Our target is methylated-DNA--protein-cysteine methyltransferase.

Its sequence: MGSEQLFQAIVRMPVMHVGVRTEADKIVEIRYLDTSTEIIRPKNSLAERAARQLERYAADPDFAFDLPLAEAGSAFQRRVWQAMCRIPRGRTRTYGALAKALGSAPRAVGQACGANPFPLVVPCHRVVGASGIGGFAHHAAGFHVDIKRWLLRHEKAI

The starting minibinder: MDYAKLSPEEKQAIRREARRLQREAWDNGDDELTEAFQRAITRSPDGDVSRPAELIERVRRRQ

A model of the two together, with the target as the first chain:
């Protein structure tokens, strides 16, 4: 199960590589990958469009993504992801505040945030813990937390 | 205005401005306007900017 078999592009970004998976005319997944992962030049025009937008975002945190995302997730997950999309560049919201706005609990919201198949475009990194940036993609430390910290600094949210 | 004739960069400028105004609405605690911008801003592959462009213009008239 090599990265080159799964992703239609793997794009270099400052602290991670980003895998893009396409099916037909939709993006079905965006995934953070370790920088040891080999770059894959885009294999189709949609993957190329995604790669160019990721590069634009790396250079300019004000770049606005415009990519066709496949439908995914439960109705509740989609409500959480839509609420994350409301958080602007340079701002954050806590898991608790998001849960309150949705009439839900922080644990359920956290699970939905971690299940986000389209990080960056659906900005799960903008949801933080009450006493710190919190975990990221179901991780409390390490690689994913470093990515989250870089993204928040890049967006001038911290 | 015929937004379909805009270049990709012109469309992106509209999206960027909509995001900027959404951030101002968020900072001002204007949840209704924040949500209006979210609904107008699309992640659609068709790149339709008519809704955010019209909302930008409406907000600018109100100052």
């Amino acid at each position: 199960m090599g990265s080159e078999q799964l992703f239609q592009a793997i794009v270099r970004m400052p602290v991670m590589h980003v895998g893009v998976r396409t099916e037909a005319d939709k993006i079905v997944e965006i995934r953070y990958l370790d920088t040891s992962t080999e770059i894959i030049r885009p294999k189709n025009s949609l993957a190329e469009r995604a790669a160019r937008q990721l590069e634009r975002y790396a250079a300019d945190p004000d770049f606005a993504f415009d990519l066709p995302l496949a439908e995914a997730g439960s109705a509740f997950q989609r409500r959480v992801w839509q609420a994350m999309c409301r958080i602007p560049r340079g701002r954050t919201r806590t898991y608790g505040a998001l849960a309150k706005a949705l009439g839900s609990a922080p644990r359920a919201v956290g699970q939905a945030c971690g299940a986000n198949p389209f990080p960056l475009v659906v900005p799960c990194h903008r949801v933080v813990g009450a006493s710190g940036i919190g975990g990221f993609a179901h991780h409390a430390a390490g690689f994913h937390v470093d990515i989250k910290r870089w993204l928040l600094r890049h967006e001038k949210a911290i | 205005m015929d937004y379909a004739k805009l270049s990709p960069e012109e469309k992106q400028a509209i999206r960027r401005e909509a995001r900027r105004l959404q951030r101002e609405a968020w900072d001002n605690g204007d949840d209704e306007l924040t949500e209006a911008f979210q609904r107008a801003i699309t992640r659609s592959p068709d790149g339709d900017v008519s809704r955010p462009a019209e909302l930008i213009e409406r907000v600018r008239r109100r100052q």

Nothing here is measured experimentally; the structures and binding effects are all computational predictions.

The first mutant is Gln38Gly, and with it installed we get a binder predicted to be inferior. Gln38, on the binder's second helix, rests against the target's Cys85 and Arg86. Glycine has no side chain to offer them, and the mutant cannot be placed reliably on the target, so that packing probably matters. We keep the starting design.

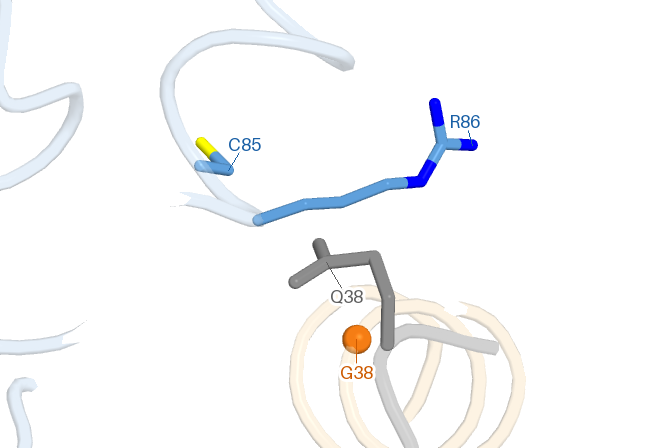
Gln38Gly beside target Cys85 and Arg86, with old side chains in gray, new ones in orange and target residues in blue. Here and below, any dashes link polar atoms that lie close in one sampled model; the text goes by what most predictions agree on, which may be fewer bonds.

What Arg43Tyr does to predicted binding is leave it about as is. Neither arginine nor tyrosine makes lasting contact with the target from this spot on the second helix, which likely explains the indifference. We leave the change behind.

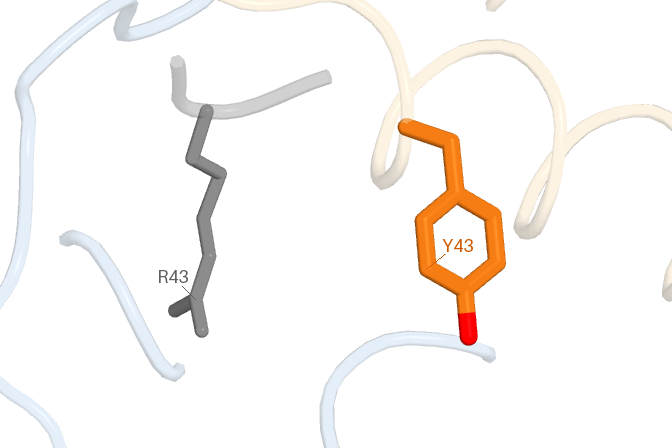
Arg43Tyr, with the old binder laid onto the new pose and no target residue near enough to draw.

For this binder, Glu35Ser helps predicted binding greatly. Glu35, also on the second helix, lies against the target's Arg86 and forms a salt bridge with it. Serine hydrogen-bonds to that arginine instead, while the binder's Asp31 picks up a salt bridge to it. Perhaps the shorter side chain lets the surfaces fit better without costing the arginine an acidic partner. This becomes the running best.

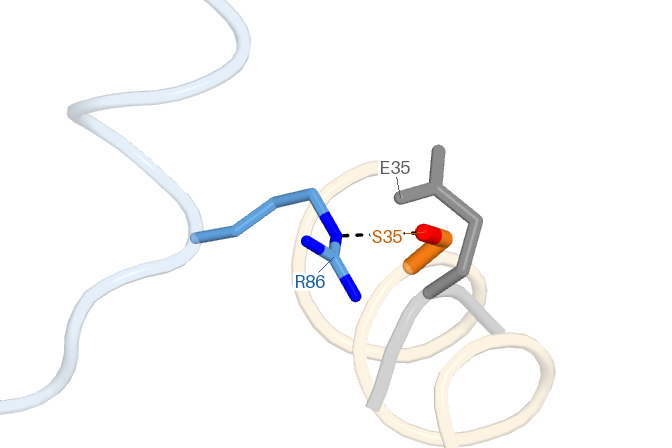
Glu35Ser beside target Arg86.

Now take Arg19Gln with Arg39Glu: the pair improves computed affinity for the target. On the first helix, Arg19 only grazes the target's Ala64 and Cys85, whereas glutamine settles against Ala64 and hydrogen-bonds to the backbone of target Asp62. An amide is well suited to an exposed loop backbone. Position 39, on the second helix, has no persistent contact either way. The contacts point toward Gln19, but we cannot divide the credit. Both changes join Ser35 in the running best.

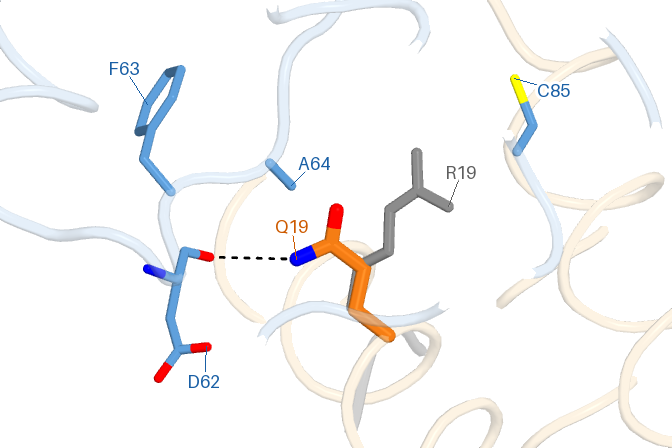
Arg19Gln among target Asp62, Phe63, Ala64 and Cys85.

Gln22Asn seems to diminish modelled affinity sharply. From the first helix, Gln22 hydrogen-bonds to the backbone of the target's Cys85 and Arg86. Asparagine has the same amide on a side chain one carbon shorter, apparently too short to reach, and it leans on target Pro88 instead. The binder's Gln12 also loses its packing against target Phe63 and Ala64 and its hydrogen bond to the Ala64 backbone. We keep the glutamine.

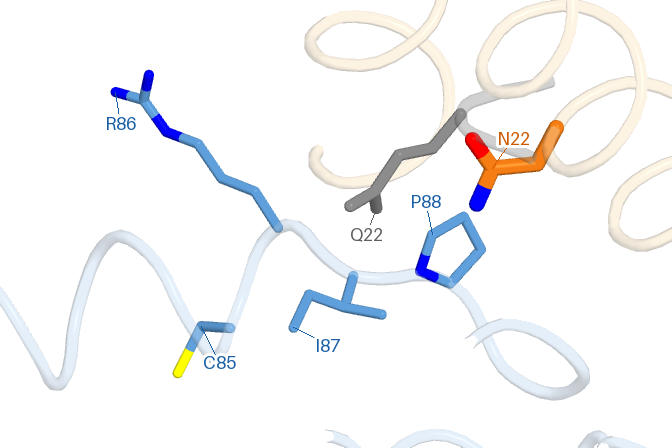
Gln22Asn beside target Cys85, Arg86, Ile87 and Pro88.

Next is the binder carrying Gln38Gly and Ile41Lys, which is predicted to underperform the running best by a wide margin. Packing against the target's Cys85 and Arg86 dwindles to a glancing touch of Arg86. A turn along the second helix, lysine hydrogen-bonds to the Cys85 backbone, where isoleucine has no regular partner. The binder's Arg15 trades its hydrogen bond to the target's Phe65 backbone for a salt bridge with target Asp66, and binder Asp46 loses its backbone hydrogen bond to Asp66. The gains evidently do not cover the losses, and neither change stays.

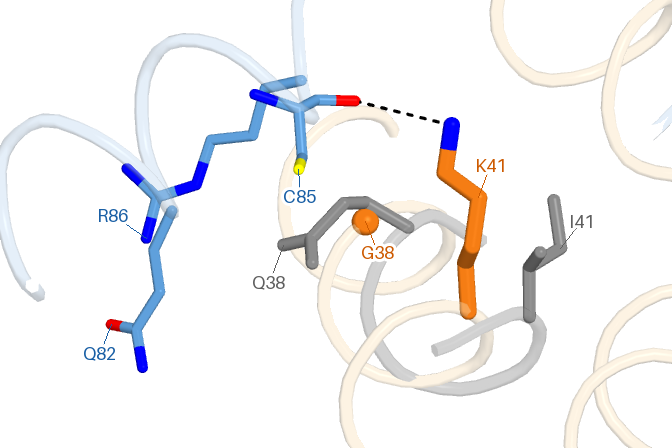
Gln38Gly and Ile41Lys beside target Gln82, Cys85 and Arg86.

With Gln19Leu and Arg23Phe installed, we expect a far inferior binder. In the running best, Gln19 hydrogen-bonds to the backbone of the target's Asp62. Arg23, a turn further along, forms a salt bridge with that aspartate and lies along target Pro88, Arg89 and Arg91, despite the like charges. Hydrophobic side chains can supply neither polar link, which may be why no dependable pose emerges. We cannot say which change costs more, and we drop both.

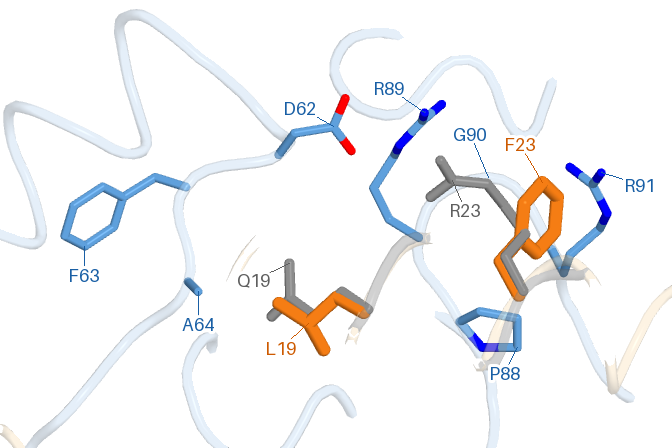
Gln19Leu and Arg23Phe laid onto the earlier pose, near target Asp62, Ala64, Pro88, Arg89 and Arg91.

What Glu9Gln and Trp26Tyr do to computed binding is weaken it severely. They sit toward opposite ends of the first helix. Neutralizing Glu9 removes its salt bridge with the target's Arg56. Trp26 spreads across target Arg86, Ile87, Pro88, Arg91 and Arg93; the smaller tyrosine covers only Pro88 and Arg91, though it hydrogen-bonds to the Thr92 backbone. The binder's Gln12 contacts go too. Lost charge, lost ring surface or both could be responsible, and the running best stands.

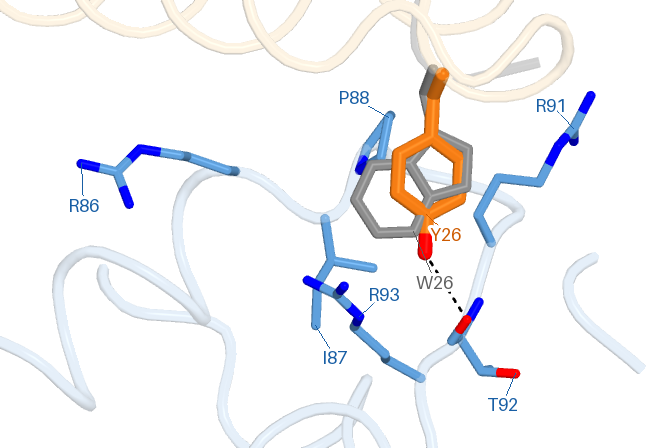
Trp26Tyr among target Arg86, Ile87, Pro88, Arg91, Thr92 and Arg93.

For this binder, Arg16Leu with Arg23Asn greatly hinders predicted binding. These first-helix arginines face an acidic target loop, Arg16 pairing with Asp60 and Arg23 with Asp62. With both positive charges gone, the mutant has no convincing placement. That suggests the loop needs a basic partner, though neither arginine is tested alone. We retain both.

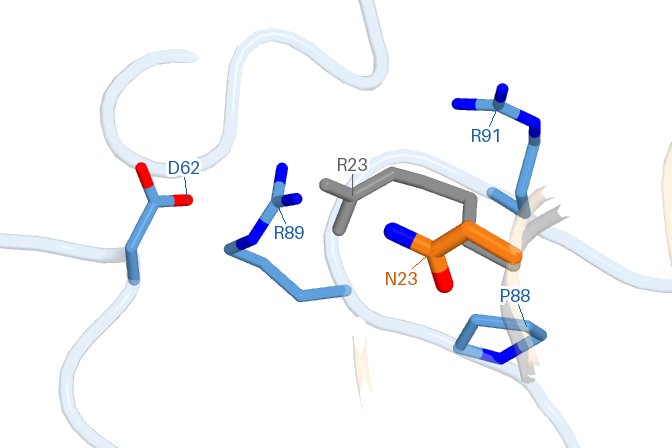
Arg23Asn near target Asp62, Pro88, Arg89 and Arg91.

Consider the reversal Ser35Glu: it weakens modelled affinity dramatically. Glutamate regains its packing and salt bridge with the target's Arg86, but the binder's Gln22 loses its hydrogen bonds to the backbone of Cys85 and Arg86. We can infer that an attractive salt bridge may come at the expense of the fit nearby. Serine stays.

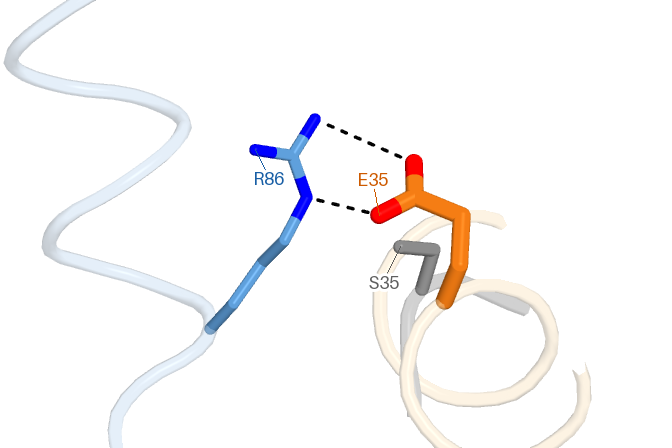
Ser35Glu beside target Arg86.

Arg15Phe with Gln38Lys seems to diminish predicted affinity steeply. On the first helix, Arg15 hydrogen-bonds to the target's Phe65 backbone and rests against Asp66, while phenylalanine finds no stable partner. Lys38 still meets target Cys85 but leaves Arg86, possibly repelled by its charge. The pose shifts, and the binder's Gln12 comes away from the target. We take neither change.

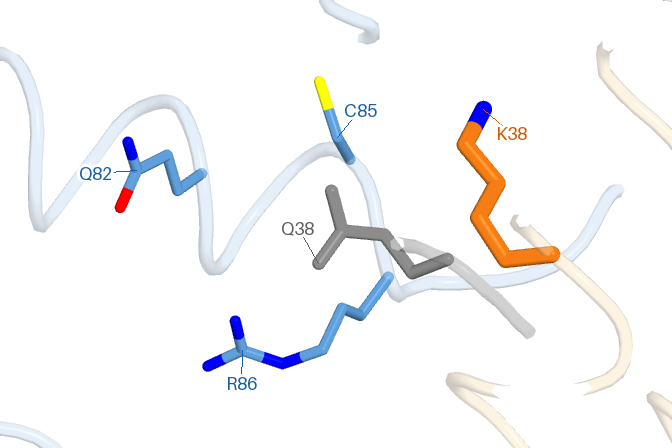
Gln38Lys beside target Gln82, Cys85 and Arg86.

We turn to the binder carrying Gln38Gly and Ser50Ala, which is computed to underperform the running best. Position 50, on the third helix, has no sustained target contact before or after. Glycine again gives up the target's Cys85 and Arg86. The binder's Thr42 and Ser35 now lean on those residues, but its Gln22 loses the hydrogen bond to Cys85. The neighbors appear to be imperfect substitutes for Gln38, and we discard the pair.

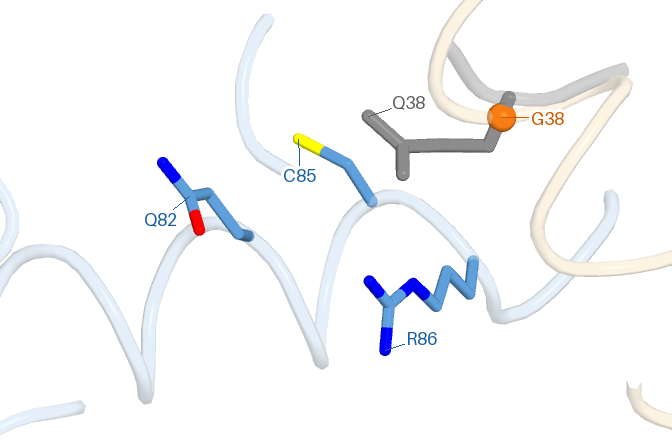
Gln38Gly beside target Gln82, Cys85 and Arg86.

With Gly47Glu and Pro52Met installed, the binder is predicted to prove much inferior. Gly47, in the loop after the second helix, makes a backbone hydrogen bond to the target's Asp66, and glutamate loses it. The loop may need glycine's unusual backbone freedom. Position 52, on the third helix, holds no contact in either form, although replacing a proline could affect the fold. The binder's Gln12 also lets go, and neither change is kept.

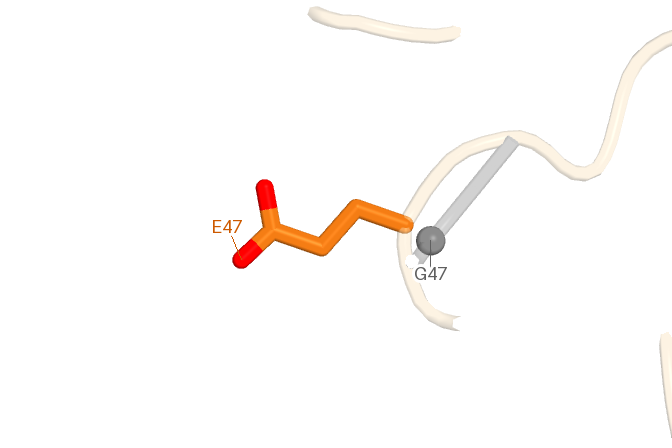
Gly47Glu, with the old binder laid onto the new pose and no target residue near enough to draw.

What Ser50Ala alone does to modelled binding is leave it essentially as is. Neither side chain engages the target. The binder's Asp46 moves away from the like-charged target Asp66 and meets Pro68, with no evident benefit. This suggests that Gln38Gly is the costly member of the earlier pair. The running best keeps Ser50.

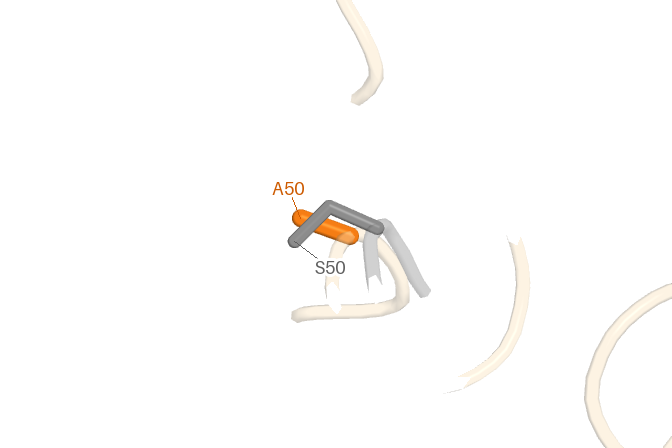
Ser50Ala, with no target residue near enough to draw.

For this binder, Asp27Leu hinders computed binding severely. Asp27, on the first helix, forms a salt bridge with the target's Arg91. Leucine has a similar branched shape but no charge, and the mutant's position on the target becomes uncertain. Since this change comes alone, it argues fairly directly for an acid facing this arginine-rich loop. Aspartate stays.

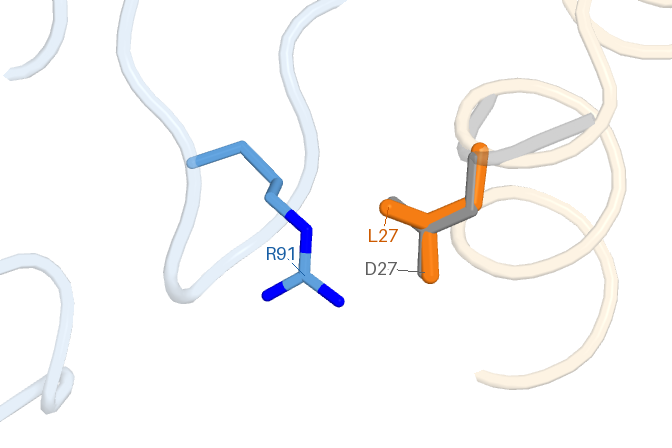
Asp27Leu laid onto the earlier pose, beside target Arg91.

Now take Arg16Lys with Pro45Asp: together they greatly weaken expected affinity. Arg16 pairs with the target's Asp60 and lies against Asp62, while Pro45, in the binder's loop, just brushes target Asp66. Lysine keeps the charge but lacks arginine's broad, flat tip, and aspartate may loosen the loop or repel Asp66. Without a trustworthy pose these remain guesses. We drop both changes.

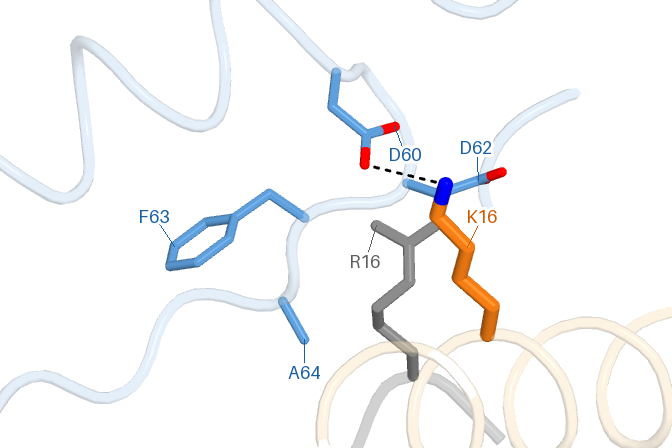
Arg16Lys near target Asp60, Asp62, Phe63 and Ala64.

Gly47Pro seems to diminish predicted affinity drastically. As in the mutant with glutamate here, the backbone hydrogen bond to the target's Asp66 disappears, along with the binder's Gln12 contacts. Proline is rigid and lacks a backbone NH. That such different replacements lose the same bond fits the idea of a loop shape that depends on glycine, which we keep.

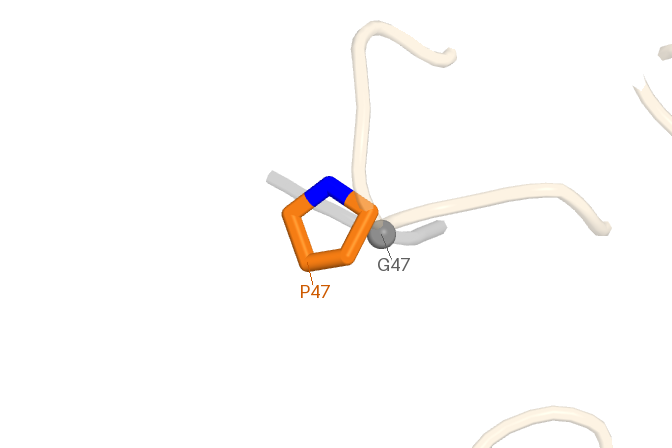
Gly47Pro, with the old binder laid onto the new pose and no target residue near enough to draw.

Next is the binder carrying Glu9Asp and Gln38Asp, which is modelled to fall far short of the running best. Asp9 keeps its charge but scarcely reaches the target's Arg56, so length probably matters for that salt bridge. Asp38 still sits against target Cys85 and Arg86. Elsewhere, binder Arg15 gains a salt bridge with target Asp66, but Arg15, Gln19 and Gln22 lose hydrogen bonds to the target backbone at Phe65, Asp62 and Cys85, respectively. The contacts do not reveal which change causes this, and we keep neither.

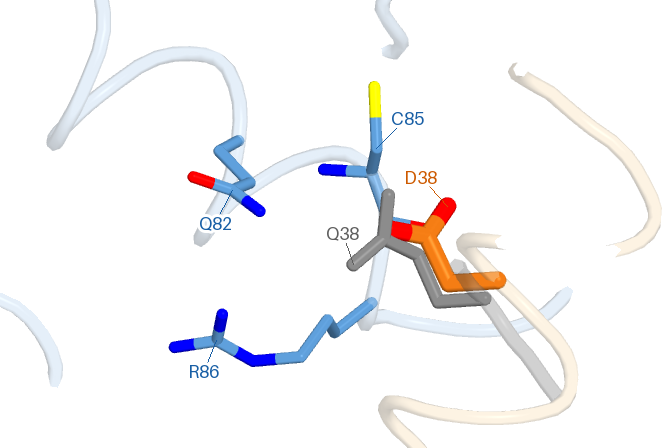
Gln38Asp beside target Gln82, Cys85 and Arg86.

The overall best, then, carries Glu35Ser, Arg19Gln and Arg39Glu. Its interface is confidently modelled, and it is predicted to bind far better than the starting design.

Its sequence: MDYAKLSPEEKQAIRREAQRLQREAWDNGDDELTSAFQEAITRSPDGDVSRPAELIERVRRRQ

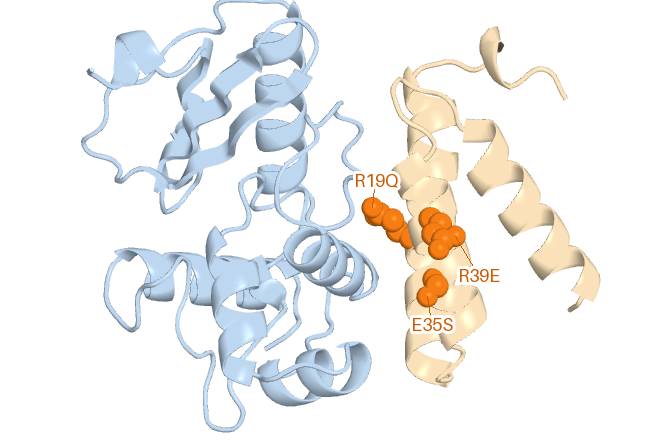
The final complex, with the target in pale blue, the binder in pale orange and the side chains from Arg19Gln, Glu35Ser and Arg39Glu as orange spheres.

So what does this target want? The predictions favor a first helix whose charges complement the target's: Glu9 for Arg56, Arg16 and Arg23 for Asp60 and Asp62, and Asp27 for Arg91. Between them, they favor long polar side chains that reach the target's backbone, namely Gln12, Arg15, Gln19 and Gln22, with the broad ring of Trp26 lying across the region around target Pro88. On the second helix, they prefer a small serine at 35 and a glutamine at 38, facing target Arg86 and Cys85. In the following loop, they prefer glycine at 47. Binder positions 43 and 50 tolerate the changes tried.

Single changes argue against shortening Gln22, making Asp27 hydrophobic, restoring glutamate at 35, stripping the side chain from 38 or putting proline at 47. The case for keeping Glu9, Trp26 and the interface arginines rests on paired changes, so it is less certain. Above all, the predictions favor preserving the hydrogen bonds to the target's backbone, even when a new salt bridge is on offer.